User: The target is an ABM domain-containing protein.

Target sequence: MAQVAFHNSYKLKKGVSTAEFVRVVEQLNREYISKQRGYLSFELLVDGETWADITKFETKEDAETFARCGTPNAFAQKFYSFINLNSCTSHLYTIEKTFQ

Starting minibinder sequence: SKSPLELAIEEANALTERLEAAQKRYPDNQDIADILYDLYRLIIDLHNISDSQYPAVAAETERILKGAREVAAKVDALD

Modelled complex:
């Protein structure tokens, strides 16, 4: 079964401290994301004002459960409060091949 | 004229703004926290679909918006 990458891209709300946002994301990963079934890795990316995160999972089912069936939690609520929600796009990718 | 999807996004954004302000006044209110989570997810999900896909999620969308209106009304009674 192929691994899957869940990709989210967004901008932050105006006036958000980048350092504080990174700490919020670290806490979200430590307390919630890294504990999800099939979790493999999590990366936070930035290019100028555009941010992205990529979470990899062992299976498509694990990624779909994470993407669609997330349990309400304070860490996710805090993360969303930093985001311009209207700028968010999400994609679920099957990792077809990894080249070394 | 605005599509049902566009109207849903507008209402979700308006309720979110209103309920975020309410959260500052009532930071320990779990009803506010719970419905804001649902609204955040809803706004993201709606921006990732087209008008033709909206009917498939319209019932769940209306359930969330109805819940948010009810929490907003309860908060108004507290003020």
């Amino acid at each position: 079964m192929a691994q899957v990458a869940f990709h989210n891209s967004y901008k932050l709300k105006k006036g958000v401290s980048t350092a504080e946002f990174v700490r919020v994301v670290e806490q979200l990963n430590r307390e919630y994301i890294s504990k999800q079934r099939g979790y493999l890795s999590f990366e936070l990316l930035v290019d100028g004002e555009t941010w992205a995160d990529i979470t990899k999972f062992e299976t498509k089912e694990d990624a779909e459960t994470f993407a669609r069936c997330g349990t309400p939690n304070a860490f996710a609520q805090k993360f969303y409060s930093f985001i311009n929600l209207n700028s968010c796009t999400s994609h679920l990718y099957t990792i077809e091949k990894t080249f070394q | 004229s605005k599509s049902p999807l566009e109207l849903a996004i507008e209402e979700a954004n308006a309720l979110t703004e209103r309920l975020e302000a309410a959260q500052k006044r009532y930071p320990d209110n779990q009803d506010i926290a719970d419905i804001l989570y649902d609204l955040y997810r809803l706004i993201i999900d709606l921006h990732n679909i087209s008008d033709s896909q909206y009917p498939a999620v319209a019932a769940e969308t209306e359930r969330i918006l109805k819940g948010a209106r009810e929490v907003a009304a309860k908060v108004d009674a507290l003020d």

All structures and mutation effects discussed here are computational predictions, not measurements.

What does Y40L do to the binder?

Model: Tyr40, on the binder's second helix, rests against the target's Tyr80 and Leu85. Replacing it with leucine is predicted to be severely damaging. The mutant has no reliably modelled binding position, so I can only infer that leucine is a poor substitute for the larger, partly polar ring. The starting design remains the baseline.

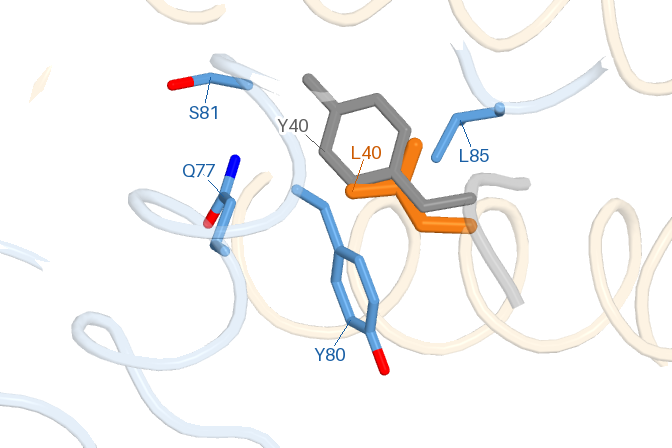
Y40L is shown near target Gln77, Tyr80 and Leu85, with the old side chain gray, the new one orange and target residues blue. Throughout, dashed lines are the polar contacts of just the one model drawn; the description keeps to bonds found in a majority of the models.

User: What about Y37T?

Model: Tyr37, on the same helix, lies across the target's Thr71, Pro72, Gln77 and Tyr80. This mutation is predicted to be damaging and is dropped. Threonine only grazes Pro72 and Gln77, probably because it is too short to span the target's loop and adjoining helix.

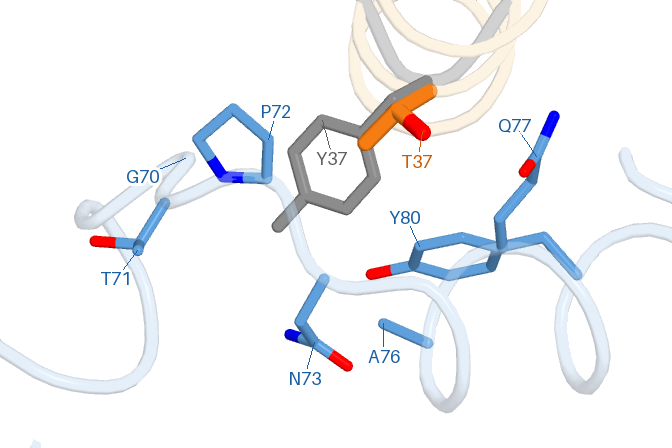
Y37T is shown with target Thr71, Pro72, Gln77 and Tyr80.

User: How does A33L+Y40L fare?

Model: Ala33, early in the second helix, forms a backbone hydrogen bond with target Gln77, while Tyr40 meets target Tyr80 and Leu85. The pair is predicted to be severely damaging. No dependable complex emerges, and since Y40L behaves that way alone, this says little about leucine at 33.

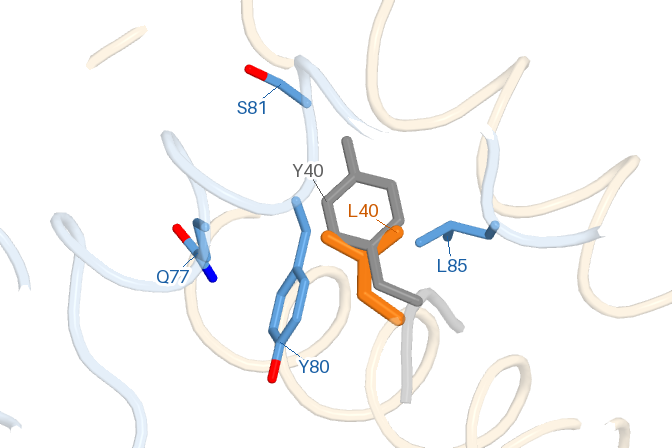
Y40L from this pair appears beside target Gln77, Tyr80 and Leu85.

User: And Y40W?

Model: This enlarges the ring that sits against target Tyr80 and Leu85, and it is predicted to be damaging. Tryptophan keeps both contacts and reaches target Gln77, and binder Ile43 now touches target Asn86, but binder Ala33 loses its hydrogen bond to Gln77. The extra bulk may shift the helix, so added contact need not mean a better fit.

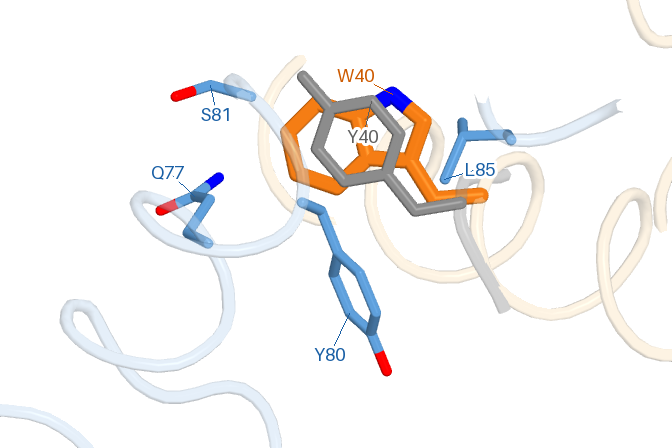
Y40W is drawn with target Gln77, Tyr80 and Leu85.

User: What happens with A33Q+Y40Q?

Model: Glutamines replace Ala33, whose backbone bonds to target Gln77, and Tyr40, which leans on target Tyr80 and Leu85. The combination is predicted to be strongly advantageous and becomes the baseline.

Gln33 fits against target Ala74 and Gln77. Gln40 keeps the tyrosine's contacts and adds a hydrogen bond to the Gln77 backbone. Elsewhere, binder Gln23 hydrogen bonds to Gln77, binder Leu36 settles against it, and binder Tyr37 reaches target Ala76. A slim, flexible amide at 40 may let the helices sit closer, though this mutant cannot separate the two mutations.

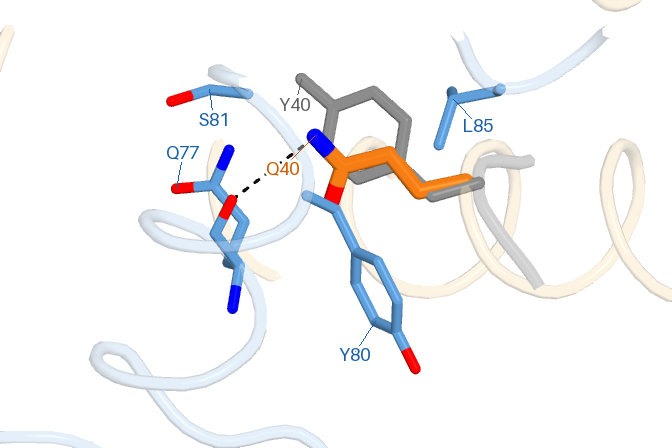
Y40Q is shown among target Gln77, Tyr80 and Leu85.

User: What does Q40K do from there?

Model: Gln40 bonds to the backbone of target Gln77 and touches Tyr80 and Leu85. Lysine in its place is predicted to be severely damaging, and the binder can no longer be placed with confidence. A positive charge is probably costly to bury beside those largely nonpolar side chains. Gln40 stays.

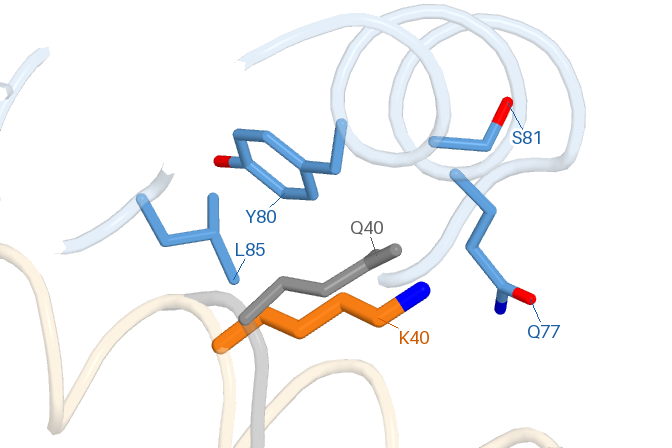
Q40K appears with target Gln77, Tyr80 and Leu85.

User: And Q33L?

Model: Gln33 lies against target Ala74 and Gln77. Leucine here is predicted to be advantageous, and it joins the baseline. It touches the same residues, while binder Asp34 gains contact with target Pro72 and binder Asn48 hydrogen bonds to the backbone of target Cys88. The glutamine serves only for packing, a job that a nonpolar side chain can plausibly do with less cost in shedding water.

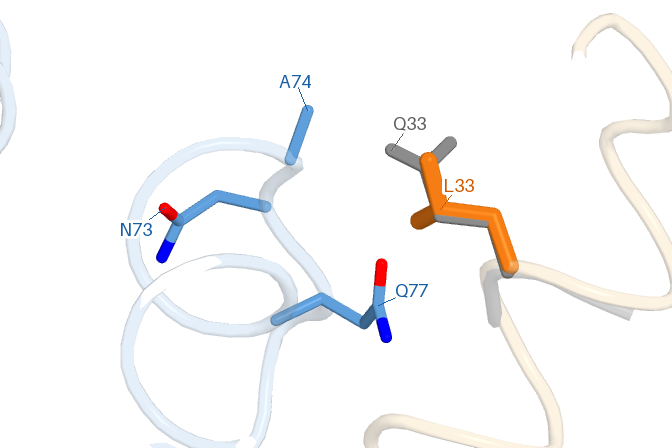
Q33L is shown beside target Asn73, Ala74 and Gln77.

User: How about E20F+L33R?

Model: Glu20, on the binder's first helix, forms a salt bridge with target Lys13, and Leu33 covers target Ala74 and Gln77. Together the mutations are predicted to be severely damaging. Phe20 touches target Ser81 instead of Lys13, while Arg33 keeps leucine's neighbors. The lost charge pair, the new charge at a packing position, or both could be responsible.

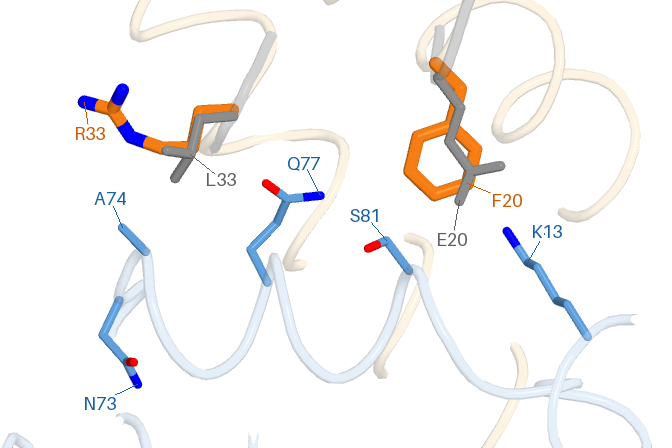
E20F and L33R are drawn with target Lys13, Ala74, Gln77 and Ser81.

User: What is the effect of I44F?

Model: Ile44, on the second helix, nestles against target Tyr80, Leu85 and Cys88. Phenylalanine is predicted to be highly damaging here. The ring keeps Tyr80 and Cys88 but trades Leu85 for target Asn8. Binder Tyr37 loses contact with target Gln77, and binder Gln40 and Asn48 lose their hydrogen bonds to the target backbone. The ring seems too bulky to fit without disturbing its neighbors.

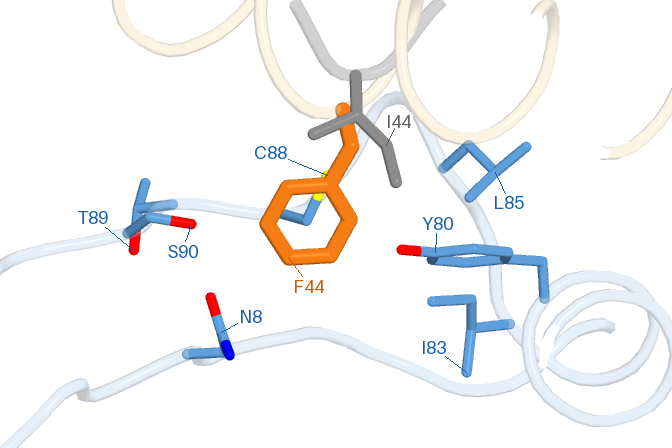
I44F is shown with target Asn8, Tyr80, Leu85 and Cys88.

User: And E20K+R41S?

Model: Glu20 pairs with target Lys13. Arg41, on the second helix, hydrogen bonds to the backbone of target Ala67 and Cys69, and both bonds to and lies along Tyr80. This mutant is predicted to be severely damaging, with no trustworthy docking arrangement. Lys20 may repel Lys13, and serine probably lacks arginine's reach, but their separate effects are unknown.

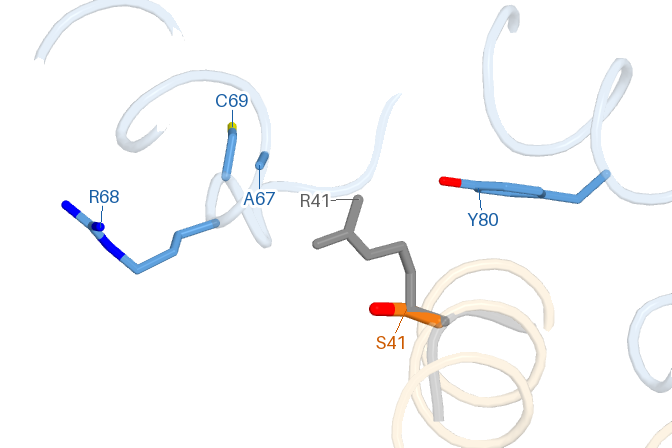
R41S, overlaid on the baseline's pose, is shown near target Ala67, Cys69 and Tyr80.

User: What about Q40I?

Model: Gln40 combines a bond to the backbone of target Gln77 with packing against Tyr80 and Leu85. The swap is predicted to be highly damaging. Isoleucine retains the packing, but its side chain cannot hydrogen bond. Binder Gln23 also loses its bond to Gln77, and binder Leu33 and Asp34 leave target Ala74 and Pro72, respectively. This suggests that the amide helps seat the surrounding interface.

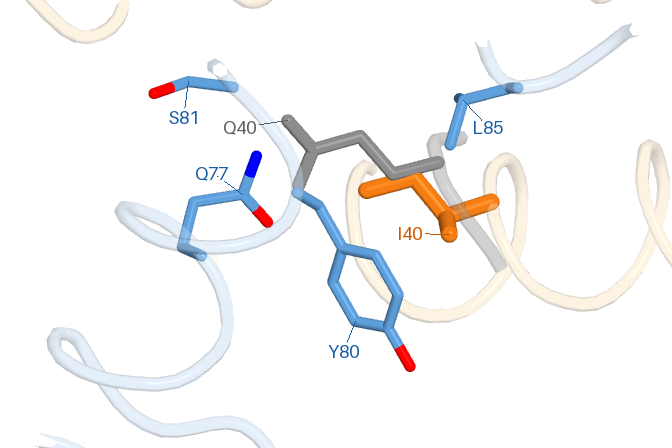
Q40I appears beside target Gln77, Tyr80 and Leu85.

User: How does E20Q+I44V compare with the baseline?

Model: Glu20 makes the salt bridge to target Lys13, and Ile44 contacts target Tyr80, Leu85 and Cys88. These conservative mutations are together predicted to be damaging. Gln20 only brushes target Lys13 and Ser81, Val44 keeps just Cys88, and binder Gln40 loses its bond to target Gln77. Either the missing charge or the smaller side chain could explain the decline.

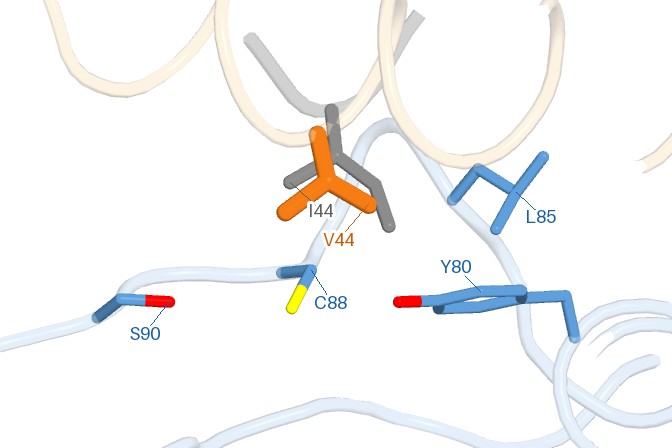
I44V is drawn with target Tyr80, Leu85 and Cys88.

User: What happens with Q40Y+H47N?

Model: Gln40 bonds to the backbone of target Gln77 and meets Tyr80 and Leu85, while His47, late in the second helix, rests on target Asn86. The pair is predicted to be severely damaging. Tyr40 touches the same residues and hydrogen bonds to Gln77, though not to its backbone, and Asn47 touches and bonds to Asn86. Binder Leu36 and Tyr37, however, lose contact with Gln77. The ring may crowd them away, but H47N could also contribute.

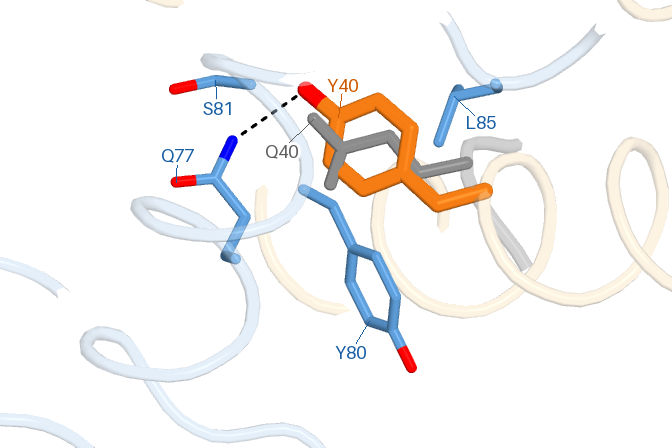
Q40Y from this pair is shown with target Gln77, Tyr80 and Leu85.

User: And L33E+N48L?

Model: Leu33 sits against target Ala74 and Gln77, and Asn48, at the other end of the helix, bonds to the backbone of target Cys88. Changing both is predicted to be severely damaging and leaves the binding position uncertain. Possible causes are the charge at a packing position and the loss of a hydrogen bonding side chain.

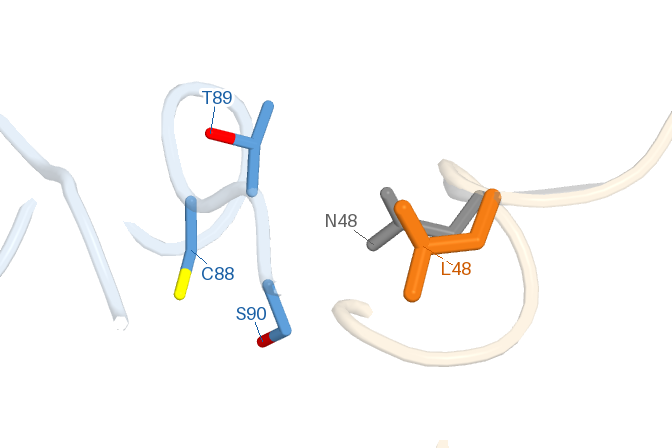
N48L, overlaid on the baseline's pose, appears near target Cys88, Thr89 and Ser90.

User: What does D38F do?

Model: Asp38, on the second helix, only skims Gly70 and Pro72 in a target loop. This mutation is predicted to be advantageous and is carried into the baseline. Phe38 rests against Pro72, although binder Asn48 loses its bond to target Cys88. Aromatic rings often stack well on proline, which likely turns a marginal position into a useful one.

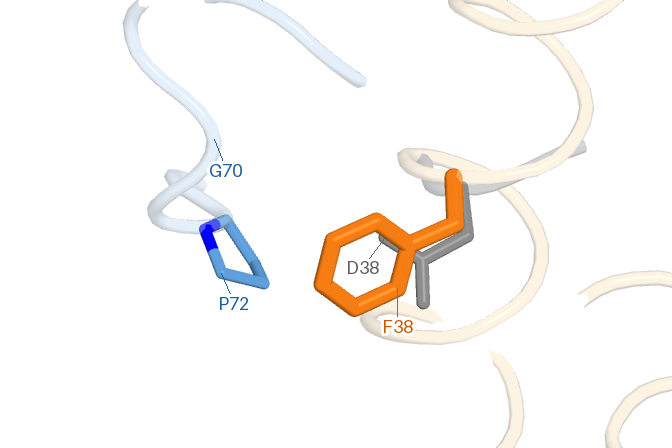
D38F is shown beside target Gly70 and Pro72.

User: What about Q40Y by itself?

Model: Gln40 still bonds to the backbone of target Gln77 and touches Tyr80 and Leu85. Restoring the original tyrosine is predicted to be highly damaging. It contacts target Gln77, Tyr80, Ser81 and Leu85, and binder Phe38 reaches target Gly70, but the backbone bond disappears and binder Leu33 and Leu36 lose Gln77. This isolates the value of Gln40 in the current baseline, which plausibly comes from its hydrogen bond and narrower shape.

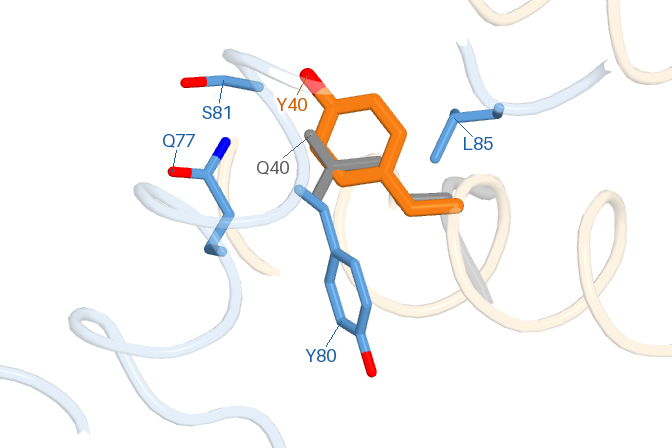
Q40Y is drawn with target Gln77, Tyr80, Ser81 and Leu85.

User: And Q23T+H47Q?

Model: Gln23, on the first helix, hydrogen bonds to target Gln77, and His47 touches and bonds to target Asn86. The mutant is predicted to be severely damaging. Gln47 preserves both interactions and binder Asn48 regains its bond to target Cys88, but Thr23 makes no lasting contact, and binder Leu33 leaves target Ala74 and Gln77. Threonine's shorter reach is a plausible cause, though neither mutation is tested alone.

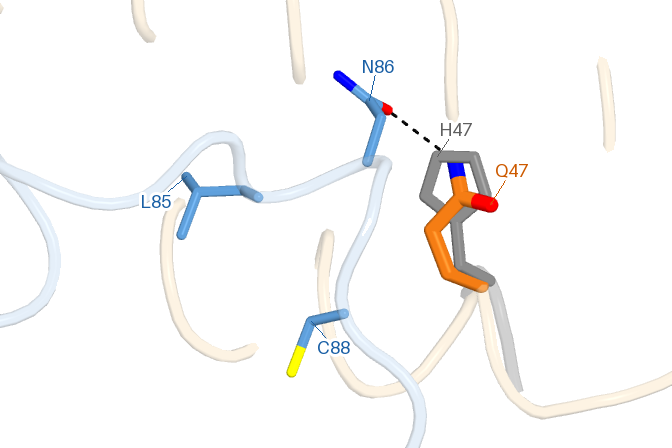
H47Q appears with target Leu85, Asn86 and Cys88.

User: Which design comes out best overall?

Model: It is the one carrying A33L+D38F+Y40Q. Relative to the start, this combination is predicted to be strongly advantageous, and its interface is modelled with confidence.

Final sequence: SKSPLELAIEEANALTERLEAAQKRYPDNQDILDILYFLQRLIIDLHNISDSQYPAVAAETERILKGAREVAAKVDALD

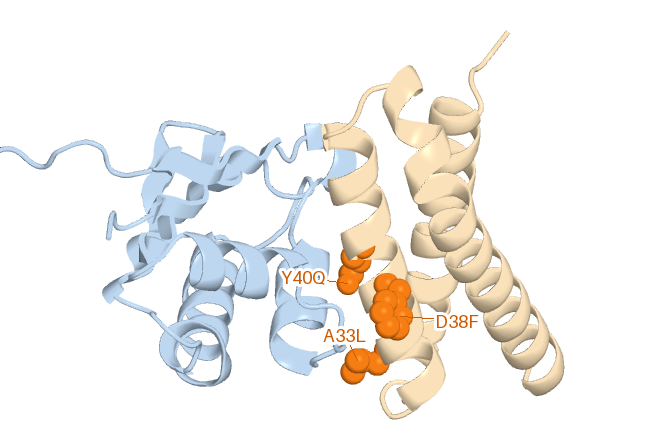
The whole final complex is shown with the target pale blue, the binder pale orange and the side chains that differ from the start as orange spheres.

User: What does this target want from a binder?

Model: The predictions favor a second helix fitted closely against the target's Gln77, Tyr80 and Leu85. At binder position 40 they prefer glutamine, which packs while bonding to the target backbone. Around it they favor leucine at 33 against target Ala74 and Gln77, tyrosine at 37 spanning loop and helix, phenylalanine at 38 on target Pro72, and a medium-sized nonpolar isoleucine at 44 against target Tyr80, Leu85 and Cys88.

Polar contacts surround this patch, with binder Glu20, Gln23, Arg41 and His47 engaging the target's Lys13, Gln77, Ala67 backbone and Asn86, respectively. These look worth keeping, though each is changed only alongside another mutation.

The predictions argue against aromatic, purely aliphatic or positively charged side chains at 40, a residue as small as threonine at 37, and a bulky ring at 44. More tentatively, since the evidence comes from paired mutations, they also disfavor a charge at 33 and a smaller side chain at 44.